Side-chain substitutions in a minibinder against an Oscillospiraceae mobilization protein

A largely helical surface that mixes nonpolar side chains with amides and charges poses a problem of balance: a binder has to cover the greasy parts without stranding polar groups away from water. The target here, a mobilization protein from Oscillospiraceae, presented such a surface to an 80-residue, two-helix minibinder.

Target sequence: MNRVRDKQFNIRLTKEELAAFEKKRTASGLGKTDFFVKMVRDTDIKVYLFDDDVKAIMHELRKIGVNLNQVAYLANTFQSDKAQTALRYYQNSFCAAMDRLSAFLDKPLTEG

Starting binder sequence: SKEEEALAAKEETRKRMKEFKDGLAQFIKDHKDAREDGSRDLEELLKKVDDVKQLNQNAIDAFKEFRKKKKEYLEELAAQ

Computed backbone of the complex, before any changes:
């Protein structure tokens, strides 16, 4: 075999799709083939969706930490009834977030 | 192996999450009991809040480590 890239396939694009491809390709400074190969290697469509779930879970965990600061403030200003009410609300939100995280942890490592 | 490291980090995350869950539940109970009993020790309460905040941070840190180890394992598989 004399060529490293000896396979090809055809695709059809609308004018808008081709324009979008060429815009990104030109911005990258790459030729058509190099850009396509880089795009395939670097695109992580499934992992991108799972990354969004992970970011949401991390956001919920950090919110609980911030909410605990609010509880300390309420207790420190002698608003223990408001602190208890807030704690019960945060506990409910926490349980929901923990269920989502537990479900994520139960997935096989390869799923995302 | 990287798979074993990722699985170990997953189990560490489960452990830290349970510690946080139990610690928060215990704090809520202690606060409720102190409120109903009329007892108040602000310094003790603030220490307990700090303890629960540390449990929260421990769970966050464990989850971050799991994400790192899982990513390393997936990269290893992709290179095979």
């Amino acid at each position: 075999m004399n060529r490293v890239r000896d396979k090809q396939f055809n695709i059809r694009l609308t004018k808008e799709e081709l324009a979008a491809f060429e815009k990104k390709r030109t911005a990258s400074g790459l030729g058509k083939t190099d850009f396509f190969v880089k795009m395939v290697r670097d695109t992580d469509i499934k992992v991108y969706l799972f990354d969004d779930d992970v970011k949401a879970i991390m956001h919920e965990l950090r919110k609980i930490g911030v909410n605990l600061n609010q509880v300390a403030y309420l207790a420190n200003t002698f608003q223990s009834d408001k602190a208890q009410t807030a704690l019960r609300y945060y506990q409910n939100s926490f349980c929901a977030a923990m269920d989502r995280l537990s479900a994520f942890l139960d997935k096989p490592l390869t799923e995302g | 192996s990287k798979e074993e490291e990722a699985l170990a980090a997953k189990e560490e995350t489960r452990k830290r999450m349970k510690e946080f869950k139990d610690g928060l539940a215990q704090f809520i109970k202690d606060h409720k009991d102190a409120r109903e009993d009329g007892s108040r020790d602000l310094e003790e309460l603030l220490k307990k809040v700090d303890d629960v905040k540390q449990l929260n941070q421990n769970a966050i840190d464990a989850f971050k480590e799991f994400r790192k180890k899982k990513k390393e394992y997936l990269e290893e598989l992709a290179a095979q």

All structures were computed, and the effect of each substitution was judged from predictions rather than measured. Each step was compared with the baseline, meaning the best design up to that point. Substitutions always refer to the binder.

Step 1. The substitution p.Arg35Leu was predicted to be harmless, though no improvement. In the binder's first helix, Arg35 had lain against target Ser80, Asp81 and Gln84, forming a salt bridge with Asp81. Leucine lost Asp81 but kept the other neighbours, suggesting that the charge pair contributed little. The starting design remained the baseline.

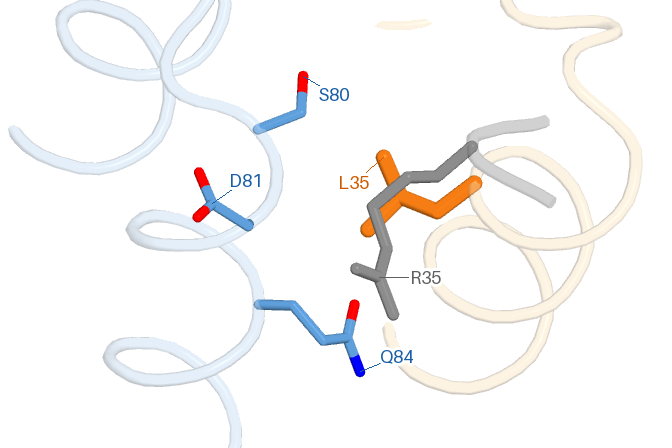
The site of p.Arg35Leu, with the old side chain in gray, the new one in orange, and target Ser80, Asp81 and Gln84 in blue. These views use one predicted model apiece and draw its polar contacts as dashes; the discussion ignores those that don't recur across predictions.

Step 2. With p.Leu46Ile, the modelled interface was essentially unchanged, and leucine was retained. This second-helix side chain moved its contact from target Ala72 to Asn76. The two isomers differ in branching but are similarly nonpolar, which may explain the even trade.

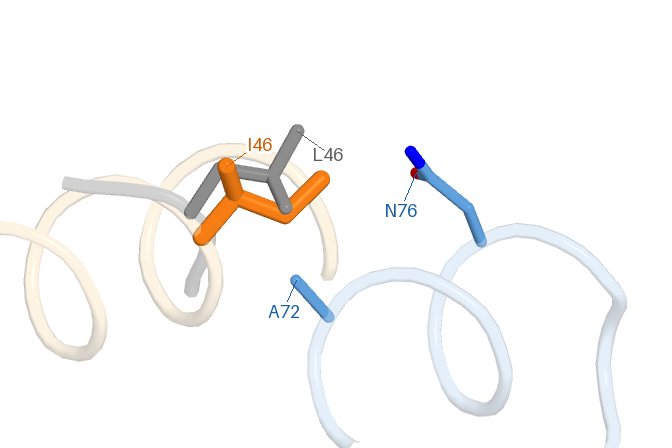
Binder p.Leu46Ile beside target Ala72 and Asn76.

Step 3. The pair p.Val49Trp and p.Tyr73Asn was predicted to be harmful and was dropped. Both lay in the second helix. Valine had touched target Ala72, whereas tryptophan also reached Leu68, Val71 and Leu87 and hydrogen-bonded to the Leu68 backbone. Asparagine only grazed target Leu109, where tyrosine had rested, and binder Lys10 and Arg14 lost hydrogen bonds to the target backbone. Either the bulky indole or the missing tyrosine ring could have been responsible.

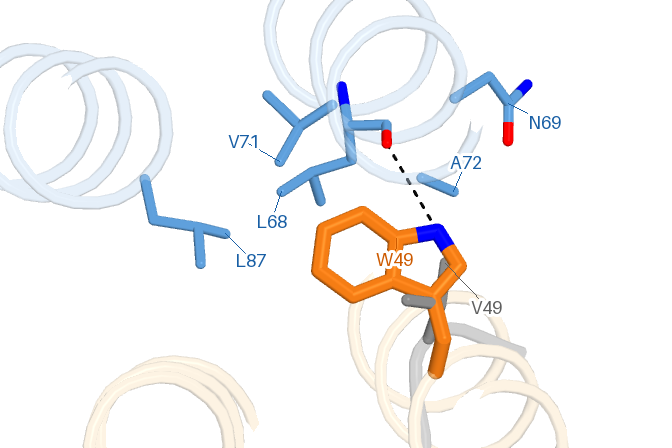
Binder p.Val49Trp among target Leu68, Asn69, Val71, Ala72 and Leu87.

Step 4. Introducing p.Arg35Gln made no appreciable difference to the prediction, so the baseline stood. Glutamine stayed against target Ser80 and replaced the salt bridge to Asp81 with a hydrogen bond. Together with the leucine variant, this implied that binder position 35 did not need a positive charge.

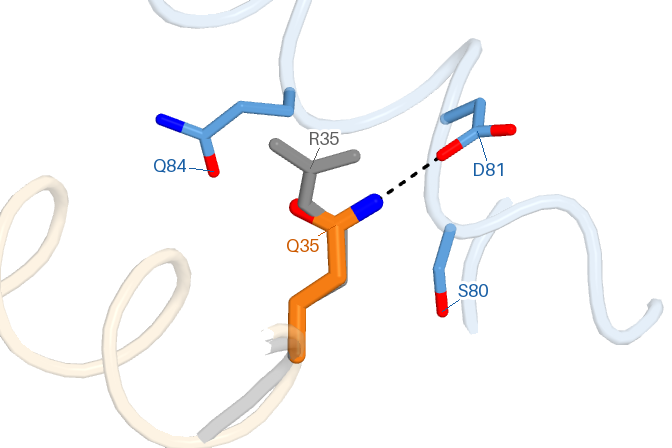
Binder p.Arg35Gln near target Ser80, Asp81 and Gln84.

Step 5. Together, p.Leu45Met and p.Leu74Val were predicted to be neutral and were not kept. In the second helix, flexible methionine scarcely reached target Ala75, against which leucine had sat. Farther along, valine exchanged target Thr110 for Val47 and Tyr48. The changes may each have been minor, or may have offset one another.

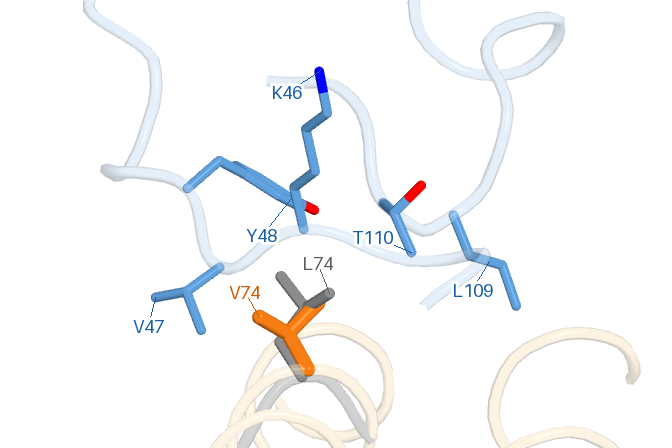
Binder p.Leu74Val near target Val47, Tyr48 and Thr110, with the old binder superimposed on the new pose.

Step 6. The modelled interface deteriorated with p.Arg14Met and p.Leu42Gly, and neither was carried forward. In the first helix, methionine preserved arginine's contact with target Leu105, but not its hydrogen bond to that backbone or its salt bridge with Asp106. In the second, glycine all but lost leucine's contact with target Asn76. Glycine also tends to destabilize helices, so either substitution offered a plausible cause.

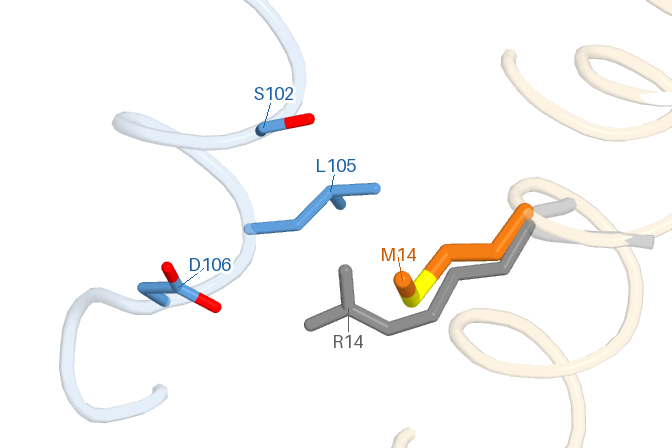
Binder p.Arg14Met alongside target Ser102, Leu105 and Asp106.

Step 7. Combining p.Lys53Phe with p.Arg67Glu was predicted to be harmful, leaving the baseline in place. On the second helix, Lys53 had leaned on target Leu68 and hydrogen-bonded to Asn69, while Arg67 had touched target Val54. The variant could not be placed reliably, so its contacts were unknown. Phenylalanine cannot supply that hydrogen bond, and glutamate may suit a nonpolar neighbour poorly, but both explanations remained conjecture.

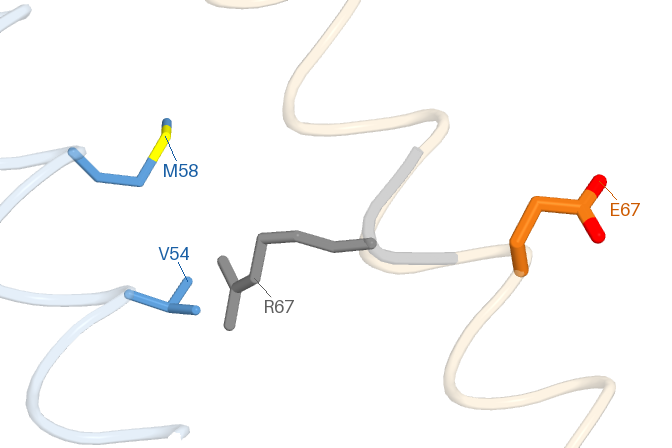
Binder p.Arg67Glu near target Val54 and Met58, with the variant superimposed on the earlier design's pose.

Step 8. The modelled interface held level under p.Ile28Val and p.His31Phe, which were not adopted. In the first helix, valine kept isoleucine's contacts with target Leu87 and Gln91. Phenylalanine, like histidine, met target Ala83, Gln84 and Leu87, but it swapped Ser80 for Ala75 and lost the hydrogen bond to Gln84. Added nonpolar contact may have balanced the polar loss.

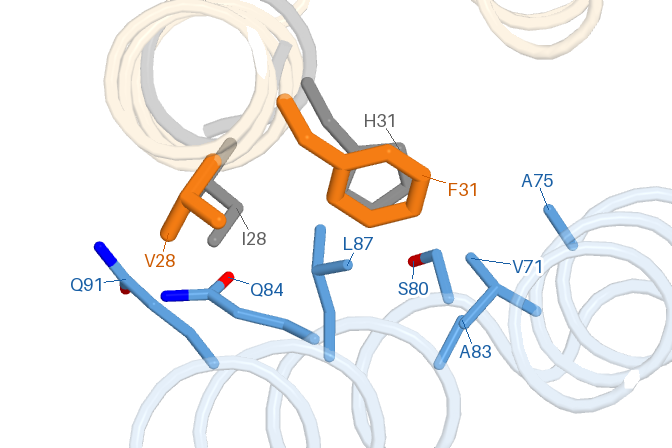
Binder p.Ile28Val and p.His31Phe with target residues including Ala75, Gln84, Leu87 and Gln91.

Step 9. With p.Thr13Asp and p.Lys53Thr, the modelled interface deteriorated sharply, and the pair was discarded. Binder Thr13, in the first helix, had rested on target Leu105, and binder Lys53 had engaged target Leu68 and Asn69. No trustworthy arrangement emerged for the variant. A carboxylate beside leucine could be costly, and threonine lacks lysine's reach. Both variants that replaced Lys53 fared poorly, although neither isolated its role.

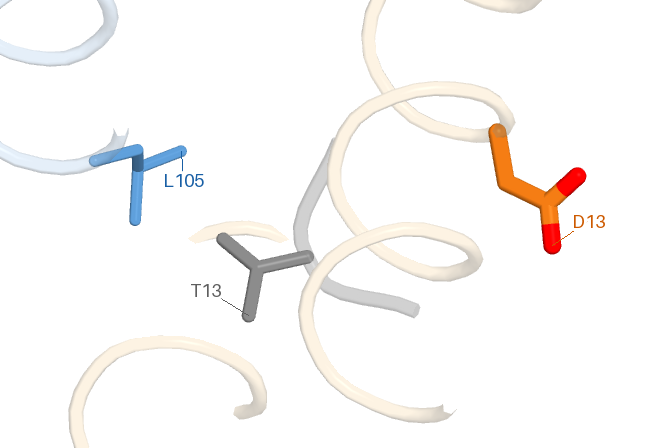
Binder p.Thr13Asp beside target Leu105, with the variant overlaid on the earlier design's pose.

Step 10. The substitutions p.Lys10Asp and p.Leu46Arg were predicted to be very harmful and were also set aside. First-helix Lys10 had lain against target Leu105 and hydrogen-bonded to the backbone of Leu105 and Lys107, while binder Leu46 had covered target Ala72. The variant's placement was too uncertain to assign contacts. Aspartate cannot donate hydrogen bonds to backbone carbonyls, and arginine brought charge to a nonpolar contact, so either could have contributed.

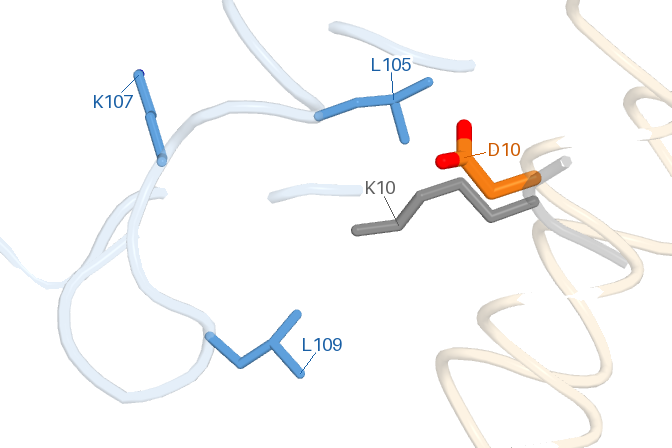
Binder p.Lys10Asp with target Leu105, Lys107 and Leu109.

Step 11. On its own, p.Lys32His was predicted to be harmless but did not displace the baseline. This first-helix residue hydrogen-bonded to target Gln84 through its backbone both before and after, which probably explains the tolerance. A new contact between binder Lys71 and target Tyr48 brought no evident benefit.

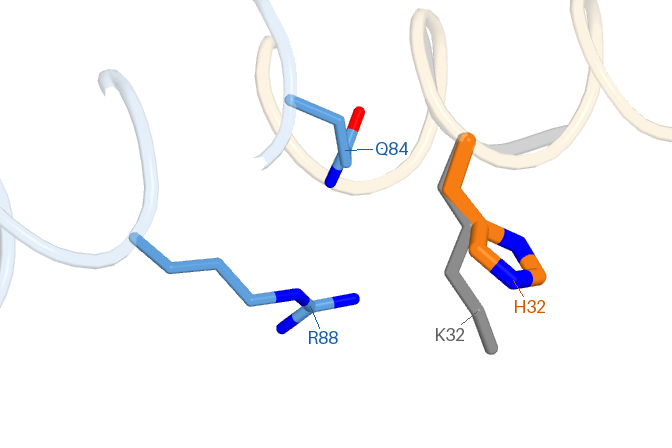
Binder p.Lys32His near target Gln84 and Arg88.

Step 12. The modelled interface improved greatly with p.Ala59Val, and this variant became the baseline. Alanine, in the second helix, had made no consistent target contact, whereas valine reached target Met98. Binder Phe20 and Lys21 also gained contact with Met98, and binder Met17 with target Ser102, although binder Arg14 lost its backbone partner at target Leu105. Valine's extra methyl groups probably filled a gap and let both helices settle around the methionine.

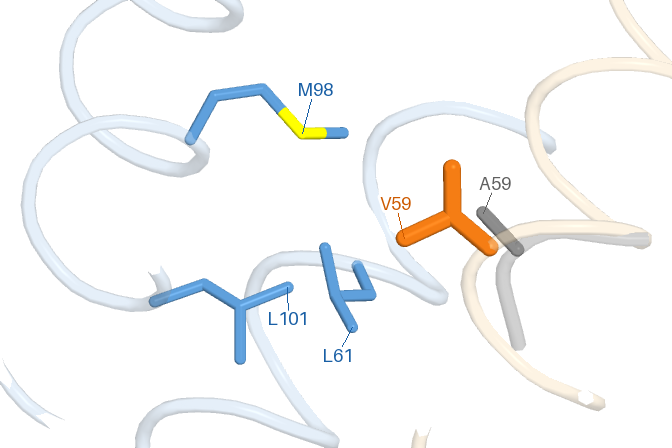
Binder p.Ala59Val among target Leu61, Met98 and Leu101.

Step 13. Added to that baseline, p.Leu45Phe was predicted to be helpful and was carried forward. Leucine had touched target Ala75, and the ring extended to Val71 as well. Binder Val59 gained target Leu61, while binder His31 lost target Ala83 and Leu87. A broad, rigid ring may span this nonpolar patch better than leucine or the methionine of step 5.

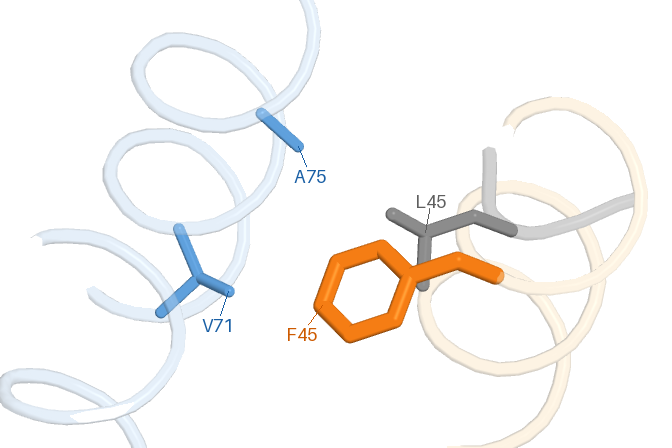
Binder p.Leu45Phe beside target Val71 and Ala75.

Step 14. With p.Lys21Leu and p.Arg67Leu, the modelled interface improved, and both joined the baseline. In the first helix, Leu21 gave up lysine's salt bridge with target Asp99, kept Met98 and added Cys95. In the second, Leu67 kept target Val54 and added Phe104. Leucine plausibly suited these nonpolar surroundings better than long, charged side chains did, but the gain could not be assigned to either position alone.

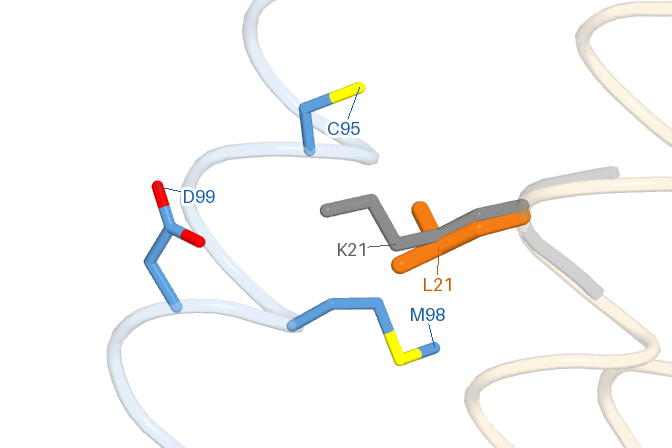
Binder p.Lys21Leu with target Cys95, Met98 and Asp99.

Step 15. The substitution p.Arg40Tyr left the modelled interface about where it was and was not retained. Arg40, in the loop between the binder's helices, had touched target Phe78 in the starting design but had no stable partner in the current baseline. Tyrosine met target Ser80, a contact perhaps too peripheral to matter.

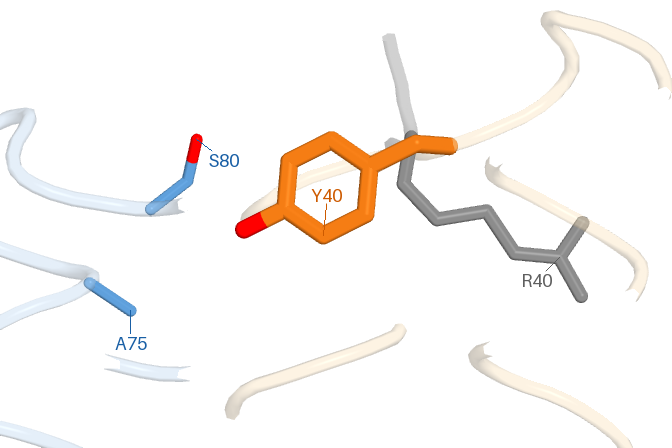
Binder p.Arg40Tyr near target Ala75 and Ser80.

Step 16. The predicted effect of p.Leu77Val was neutral, and the baseline was kept. Near the end of the second helix, leucine had only brushed target Thr110, and the shorter valine made no lasting contact. There was apparently little to lose here.

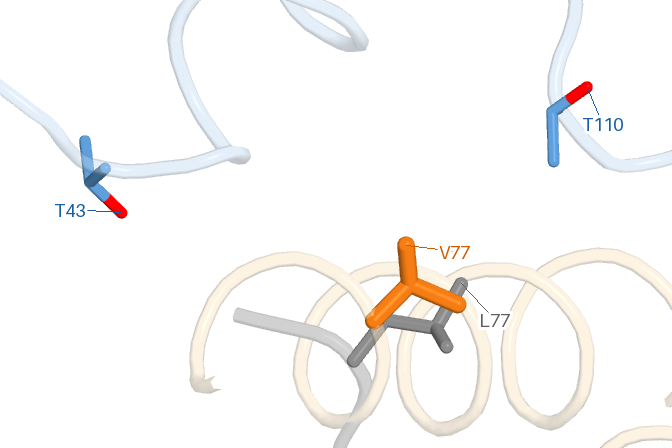
Binder p.Leu77Val with target Thr43 and Thr110.

The best design overall was the one from step 14, carrying p.Lys21Leu, p.Leu45Phe, p.Ala59Val and p.Arg67Leu. Its interface was modelled with confidence and was predicted to be far better than that of the starting design.

Final binder sequence: SKEEEALAAKEETRKRMKEFLDGLAQFIKDHKDAREDGSRDLEEFLKKVDDVKQLNQNVIDAFKEFLKKKKEYLEELAAQ

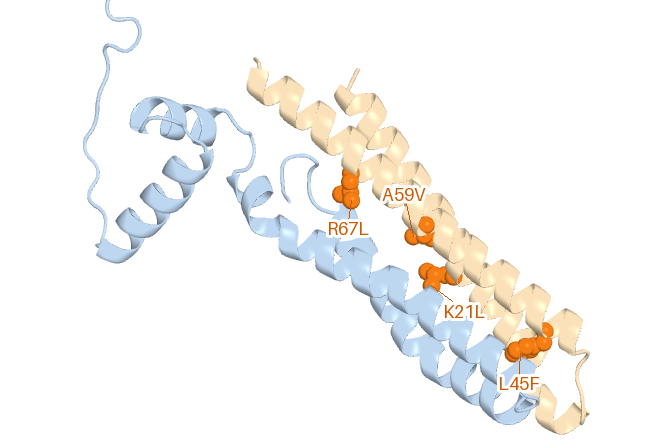
The whole final complex, with the target in pale blue, the binder in pale orange, and side chains that differ from the start as orange spheres.

The predictions favored an extended nonpolar face across both binder helices. The clearest evidence supported valine at binder position 59, against target Leu61 and Met98, and phenylalanine at binder position 45, over target Val71, Ala75 and Ala83. Leucines at binder positions 21 and 67 were favored as a pair. Binder Met17, Phe20 and Phe63 also lay on the target's nonpolar surface, although they were never varied.

Binder positions 32, 35, 40 and 77 tolerated the replacements tried, and position 46 accepted isoleucine. The cautions were less certain, because every harmful step combined two substitutions. Within that limit, the predictions favored keeping the binder's long hydrogen-bond donors: Lys10 at the backbone of target Leu105, Arg14 beside target Asp106, and Lys53 at target Asn69. They also argued against acidic residues at binder positions 10, 13 and 67, arginine at 46, glycine at 42, and tryptophan at 49 combined with loss of the ring at 73.